Interviewer: The target is a deazaflavin-dependent oxidoreductase of the nitroreductase family, from Actinomycetes: MPVDATVRAAVEITRAATTAQRTVDITTTGRRTGLARRIEIFFYRVRGEIYLCSGTVPSPSWYVNLLAHPEFTFHLKHGVRADLRATATPVTDEAQRREVLTEIVADLNQPSNPGHLVQPISVADWLNCRLVRITFVD

The starting minibinder is: QYKLKEVVIDDPDSAEGQLLADLLYMIYKRAKRNDGKISEKDLKSVEKLVKKLKELGVEVTVVFV

Here is the predicted structure of the unmutated complex.
Amino acid sequence: MPVDATVRAAVEITRAATTAQRTVDITTTGRRTGLARRIEIFFYRVRGEIYLCSGTVPSPSWYVNLLAHPEFTFHLKHGVRADLRATATPVTDEAQRREVLTEIVADLNQPSNPGHLVQPISVADWLNCRLVRITFVD
Amino acid sequence: QYKLKEVVIDDPDSAEGQLLADLLYMIYKRAKRNDGKISEKDLKSVEKLVKKLKELGVEVTVVFV
């Protein structure tokens, strides 16, 4: 975890977090090109751990890039601006995936979440999503 | 009556676009488990999702038979 208290607080979001507070950029290394690729993405915090998740879209570029090169930069940009070095670890254990995805789905089903356009999401719908855990590097 | 045959979505660069694409694929997978059949509620959701994705500049193809 980051040692700066303001930066740490910005990463340590709760379900009460606004859409802006959970919105970051990530810069990954392109698997084919080796070049920096920067995108916007949501992050999730479950039981003190940070996750990136893509539901059912096959092989999103950010996931493919992180599998090939797990080191990346996590960019805070709303209220607090910071560039944090991080590594990504895929979550492959079925029990761990179910536990984490249960909490992410609960977050997605909140009325304030952009997912409100669709009826409540079940965990079963999300079980095959791409899921990585984030570790910040000092 | 309507069967959802195909969903193709370009890889979105935005957080909202990624979530909306994920929701659309979720409905697609649900329809595939039901011989392509889609409920009236899910059909309305597909229409809303496609509209929002297009507003974000994401290329989306949805095919029914």

Where do they meet?

Designer: The binder's first helix lies against the target's strand around E40 and F42, its G55–P58 and P114–I121 loops, and its helical D125 and W126. All structures and outcomes here are computed, with nothing measured in a laboratory. Each trial alters the parent, the best design so far.

Interviewer: What does L19Q+L20Y+L23I do in that helix?

Designer: Computed binding goes up, and this becomes the parent. Y20 rests against target P114 and V118, where leucine made little contact. Q19 keeps only target F42, and I23 only target G115. The tyrosine may outweigh that lost packing, but no substitution is isolated.

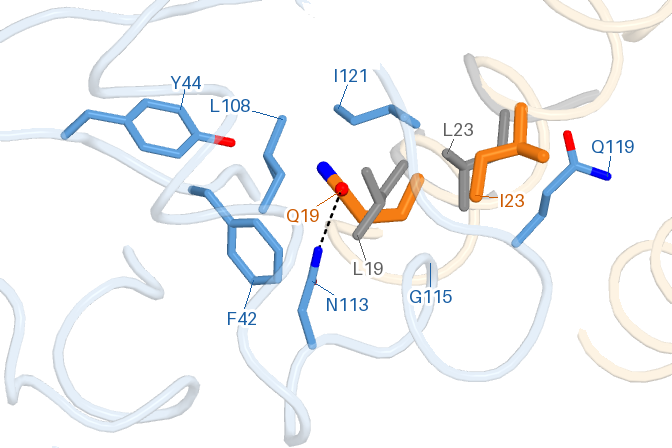
L19Q and L23I, old side chains gray and new ones orange, with target F42, L108 and G115 in blue. These views use one predicted model apiece and draw its polar contacts as dashes; the text goes by what most predictions agree on, which may be fewer bonds.

Interviewer: And I23M+R33G+S45G?

Designer: Predicted affinity decreases. M23 trades target G115 for V118, while the glycines remove a salt bridge to target D125 and a hydrogen bond to target Q119. Glycine may also loosen both helices.

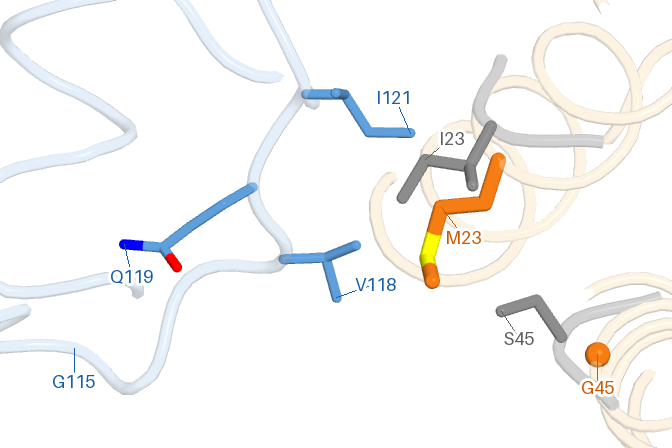
I23M and S45G beside target G115, V118 and Q119.

Interviewer: What about D22Y+K29T+R33K?

Designer: It is predicted to weaken binding. D22 hydrogen-bonds to the target backbone at G55, T56 and V57, a natural job for a short carboxylate. Tyrosine's side chain bonds to target C53 instead, and K33 loses the bridge to target D125.

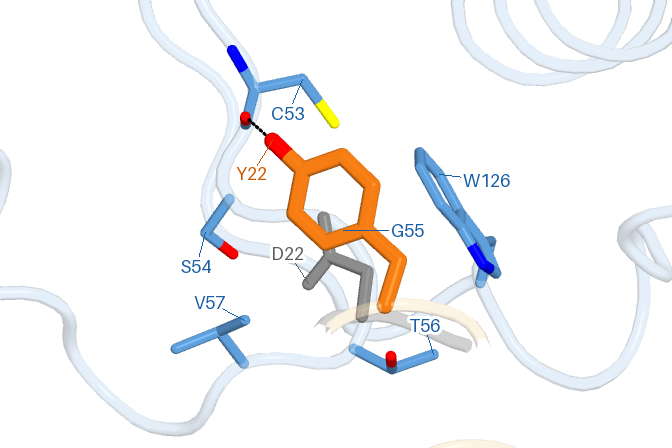
D22Y with target C53, G55, T56 and V57.

Interviewer: How does A15L+E16M+D22H fare?

Designer: Computed binding goes down sharply. L15 loses alanine's backbone pairing with target E40, M16 leaves target P114, and H22 reduces the aspartate's network to a bond with target T56.

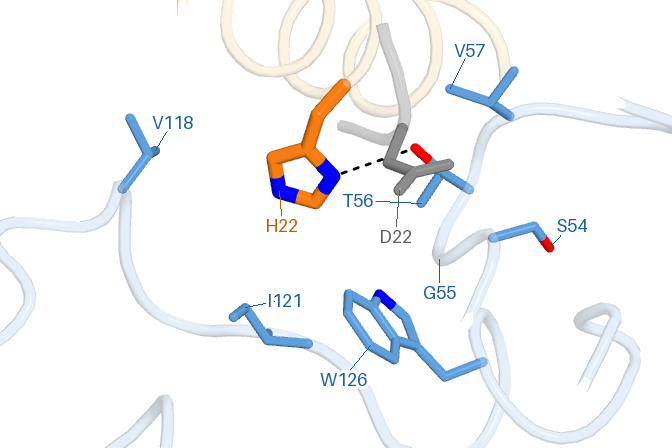
D22H with target G55, T56 and W126.

Interviewer: What comes of Q19Y+I23T+M26F+K41N?

Designer: A large predicted loss. The binder cannot be placed reliably, so its new contacts are unknown. In the parent, Q19 meets target F42 and M26 sits among target I121, D125 and W126; rings might crowd these spots.

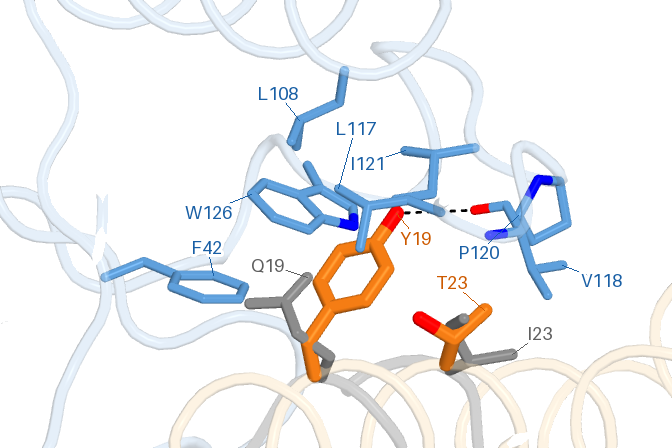
Q19Y and I23T with target F42, L108 and V118.

Interviewer: And Q19F+Y20F+D22N?

Designer: Predicted affinity decreases, although F19 adds contacts including target L108 and I121. F20 loses target V118, and N22 still bonds to the target backbone but lacks the charge. Extra packing alone does not ensure a gain.

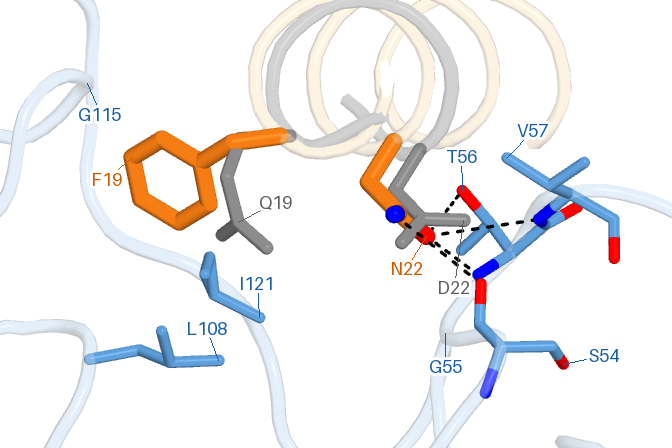
D22N and Q19F with target T56, V57, L108 and I121.

Interviewer: What does D22Q+Y25H+I27G do?

Designer: It is predicted to weaken binding greatly. The longer Q22 side chain bonds to target S54 instead of the G55–V57 backbone. H25 keeps the tyrosine's partners, so I suspect position 22, or glycine destabilizing the helix.

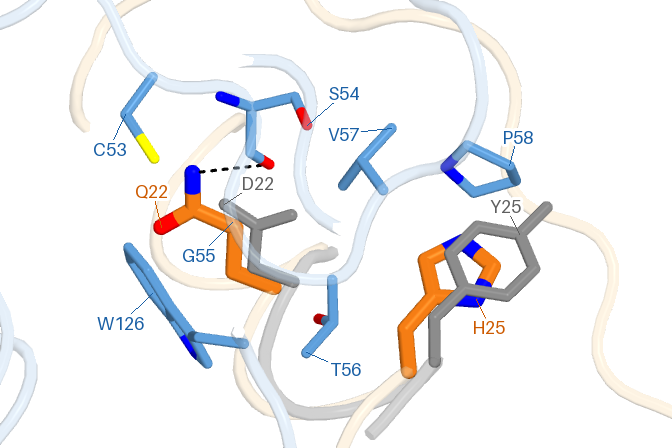
D22Q and Y25H beside target S54, T56 and P58.

Interviewer: How about A15V+Q18L+Y25R?

Designer: Computed binding goes far down, and the binder shifts. V15 loses backbone pairing with target E40, L18 cannot make glutamine's hydrogen bond to that residue, and R25 loses target P58. Added bulk at 15 may push the backbones apart.

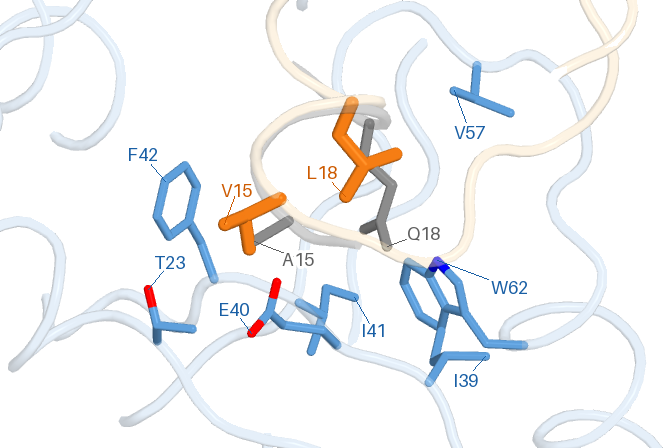
A15V and Q18L with target E40, I41 and F42.

Interviewer: And E16N+Y20H+I23L+K29D?

Designer: The predicted loss is large. N16 swaps target P114 for a bond to the E40 backbone, H20 gives up target P114 and V118, and L23 moves from target G115 to V118. A looser hold around target P114 is a plausible cause.

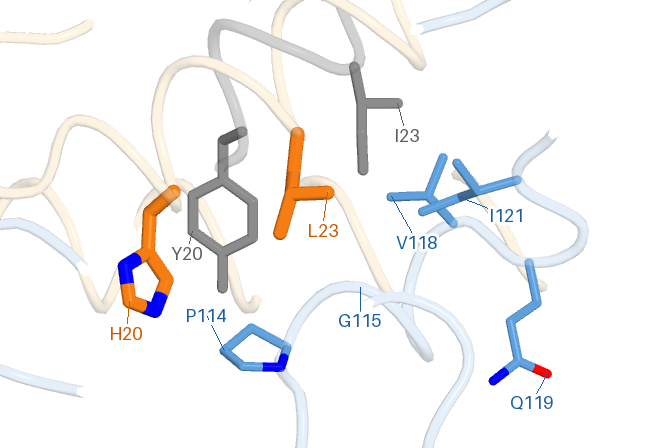
I23L and Y20H near target P114, G115 and V118.

Interviewer: What happens with D11M+Q19S+D22M?

Designer: Predicted affinity decreases steeply, and no dependable placement emerges. Methionine cannot reproduce the side-chain hydrogen bonds from loop residue D11 to target S61, or from D22 to target G55–V57, which may explain it.

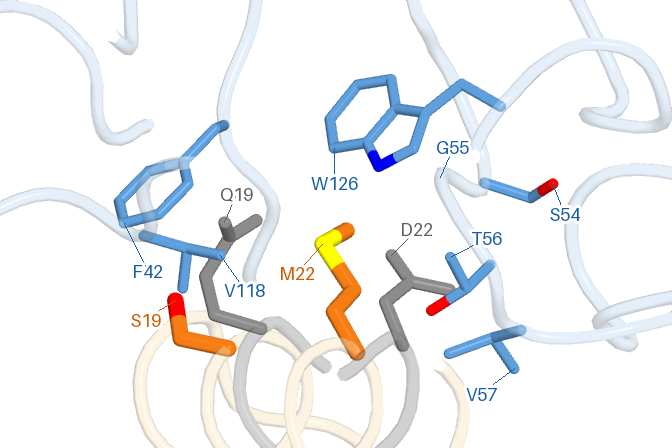
D22M and Q19S with target F42, G55 and T56.

Interviewer: What about E16D+Q18A+Y25F?

Designer: Computed binding goes down a long way. D16 no longer reaches target P114, and A18 drops the bond to target E40. F25 still covers target T56, V57 and P58, so the shortened side chains are likelier causes, though the missing hydroxyl could matter.

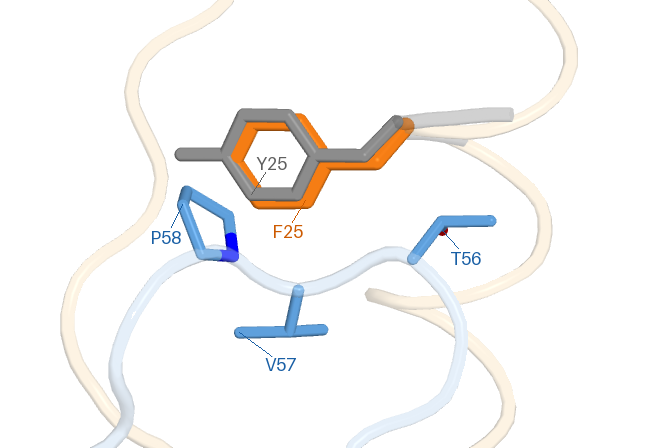
Y25F with target T56, V57 and P58.

Interviewer: And D11E+E16L+I23F+K29D?

Designer: This is predicted to strengthen binding and becomes the parent. F23 extends beyond target G115 to V118, I121 and W126, plausibly filling a hydrophobic hollow. E11 and L16 keep their predecessors' contacts. D29 gains a hydrogen bond to target T56 as D22 loses its bonds there. K29D also appeared in a large predicted loss, so it guarantees nothing.

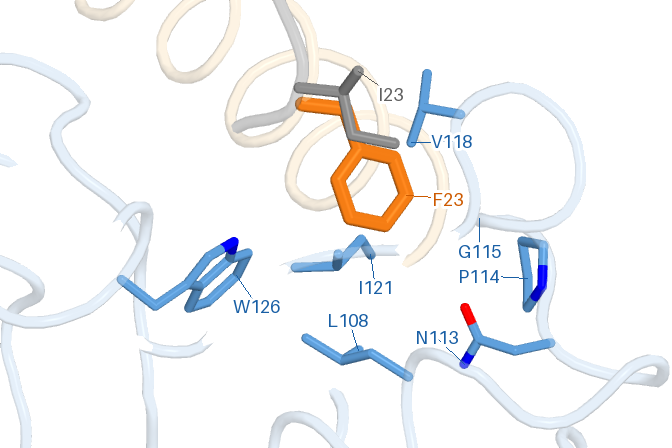
I23F among target G115, V118, I121 and W126.

Interviewer: How does S14N+Q18N+R30V+K41A compare?

Designer: It brings a predicted loss. The shorter N18 misses the backbone of target E40, V30 cannot form a salt bridge with target D125, and A41 touches target Q119 without lysine's hydrogen bond. Position 14 stays peripheral.

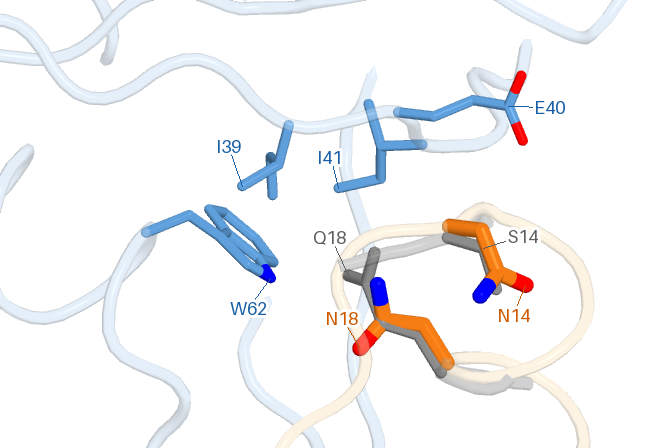
Q18N and S14N near target I39, E40 and I41.

Interviewer: What does V8E+M26T+E59K do?

Designer: Predicted affinity increases, and all three carry forward. T26 exchanges methionine's packing against target V118 and I121 for hydrogen bonds to target T56 and W126. Q19 now bonds to target N113 and P114. Binder positions 8 and 59 make no lasting contact, so T26 is the likeliest contributor, though untested alone.

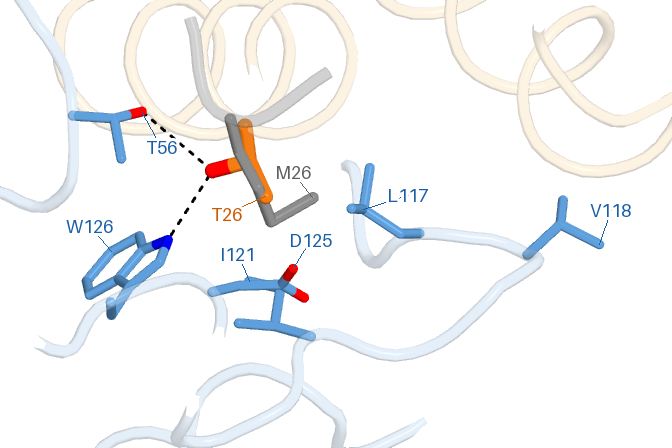
M26T with target T56, D125 and W126.

Interviewer: And E11Y+R30S+L49V?

Designer: Computed binding goes down heavily. Y11 finds target W62 but abandons S61. S30 loses arginine's salt bridge to target D125 and its bonds to the Q119 and P120 backbone. Position 49 only grazes the target either way.

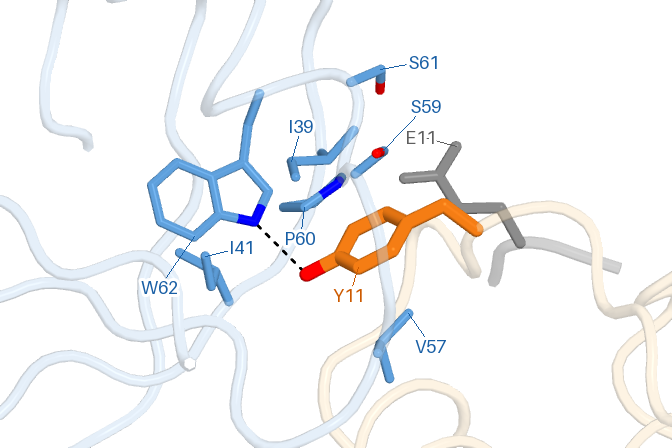
E11Y beside target P60, S61 and W62.

Interviewer: What about L16G+D22Q+K44R+K52R?

Designer: That gives a large predicted loss. G16 sheds leucine's packing against target F42 and P114, and Q22 loses the hydrogen bonds to target G55–V57. In the second helix, R44 makes no stable contact and R52 moves from target G115 to L117.

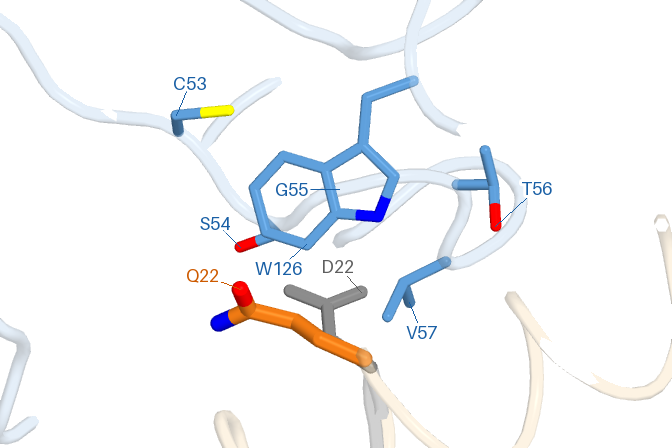
D22Q with target S54, G55, T56 and W126.

Interviewer: How does Y25S+R30Y+K41F fare?

Designer: Predicted affinity decreases greatly. S25 bonds to target T56 but loses P58, Y30 forfeits all the arginine's contacts, and F41 lets go of target Q119. The new hydrogen bonding apparently cannot compensate.

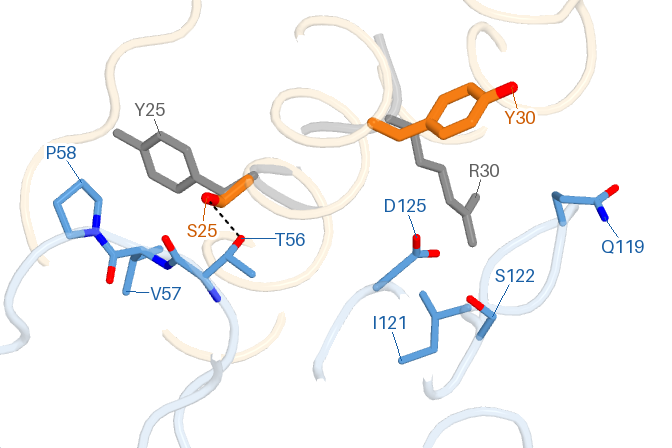
R30Y and Y25S with target T56, P58, Q119 and D125.

Interviewer: Which design is best overall?

Designer: The one carrying V8E+D11E+E16L+L19Q+L20Y+L23F+M26T+K29D+E59K, with predicted binding far stronger than at the start: QYKLKEVEIDEPDSALGQQYADFLYTIYDRAKRNDGKISEKDLKSVEKLVKKLKELGVKVTVVFV

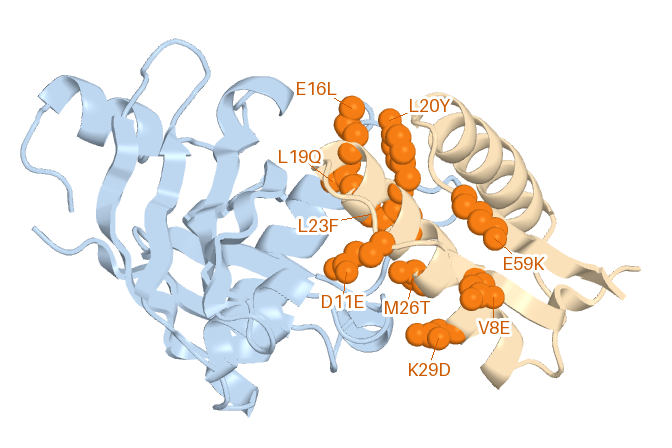
The final complex, target pale blue and binder pale orange, with side chains changed from the start as orange spheres.

Interviewer: What does this target want from a binder?

Designer: Substitutions come in groups, so each preference is an inference. The predictions favor a helix with aspartate at 22, facing the target's G55–V57 backbone; every trial replacing it fares worse. Nearby, they favor phenylalanine at 23 against target I121 and W126, a small hydrogen-bonding threonine at 26, and tyrosine at 25 over target P58. Leucine at 16, glutamine at 19 and tyrosine at 20 gather around target P114.

At one end, they favor an acidic residue at 11 for target S61, with a small alanine at 15 and glutamine at 18 for target E40. At the other, they favor arginines at 30 and 33 for target D125. They disfavor bulk at 15, glycine in the helices, and trading these polar anchors for hydrophobic contact.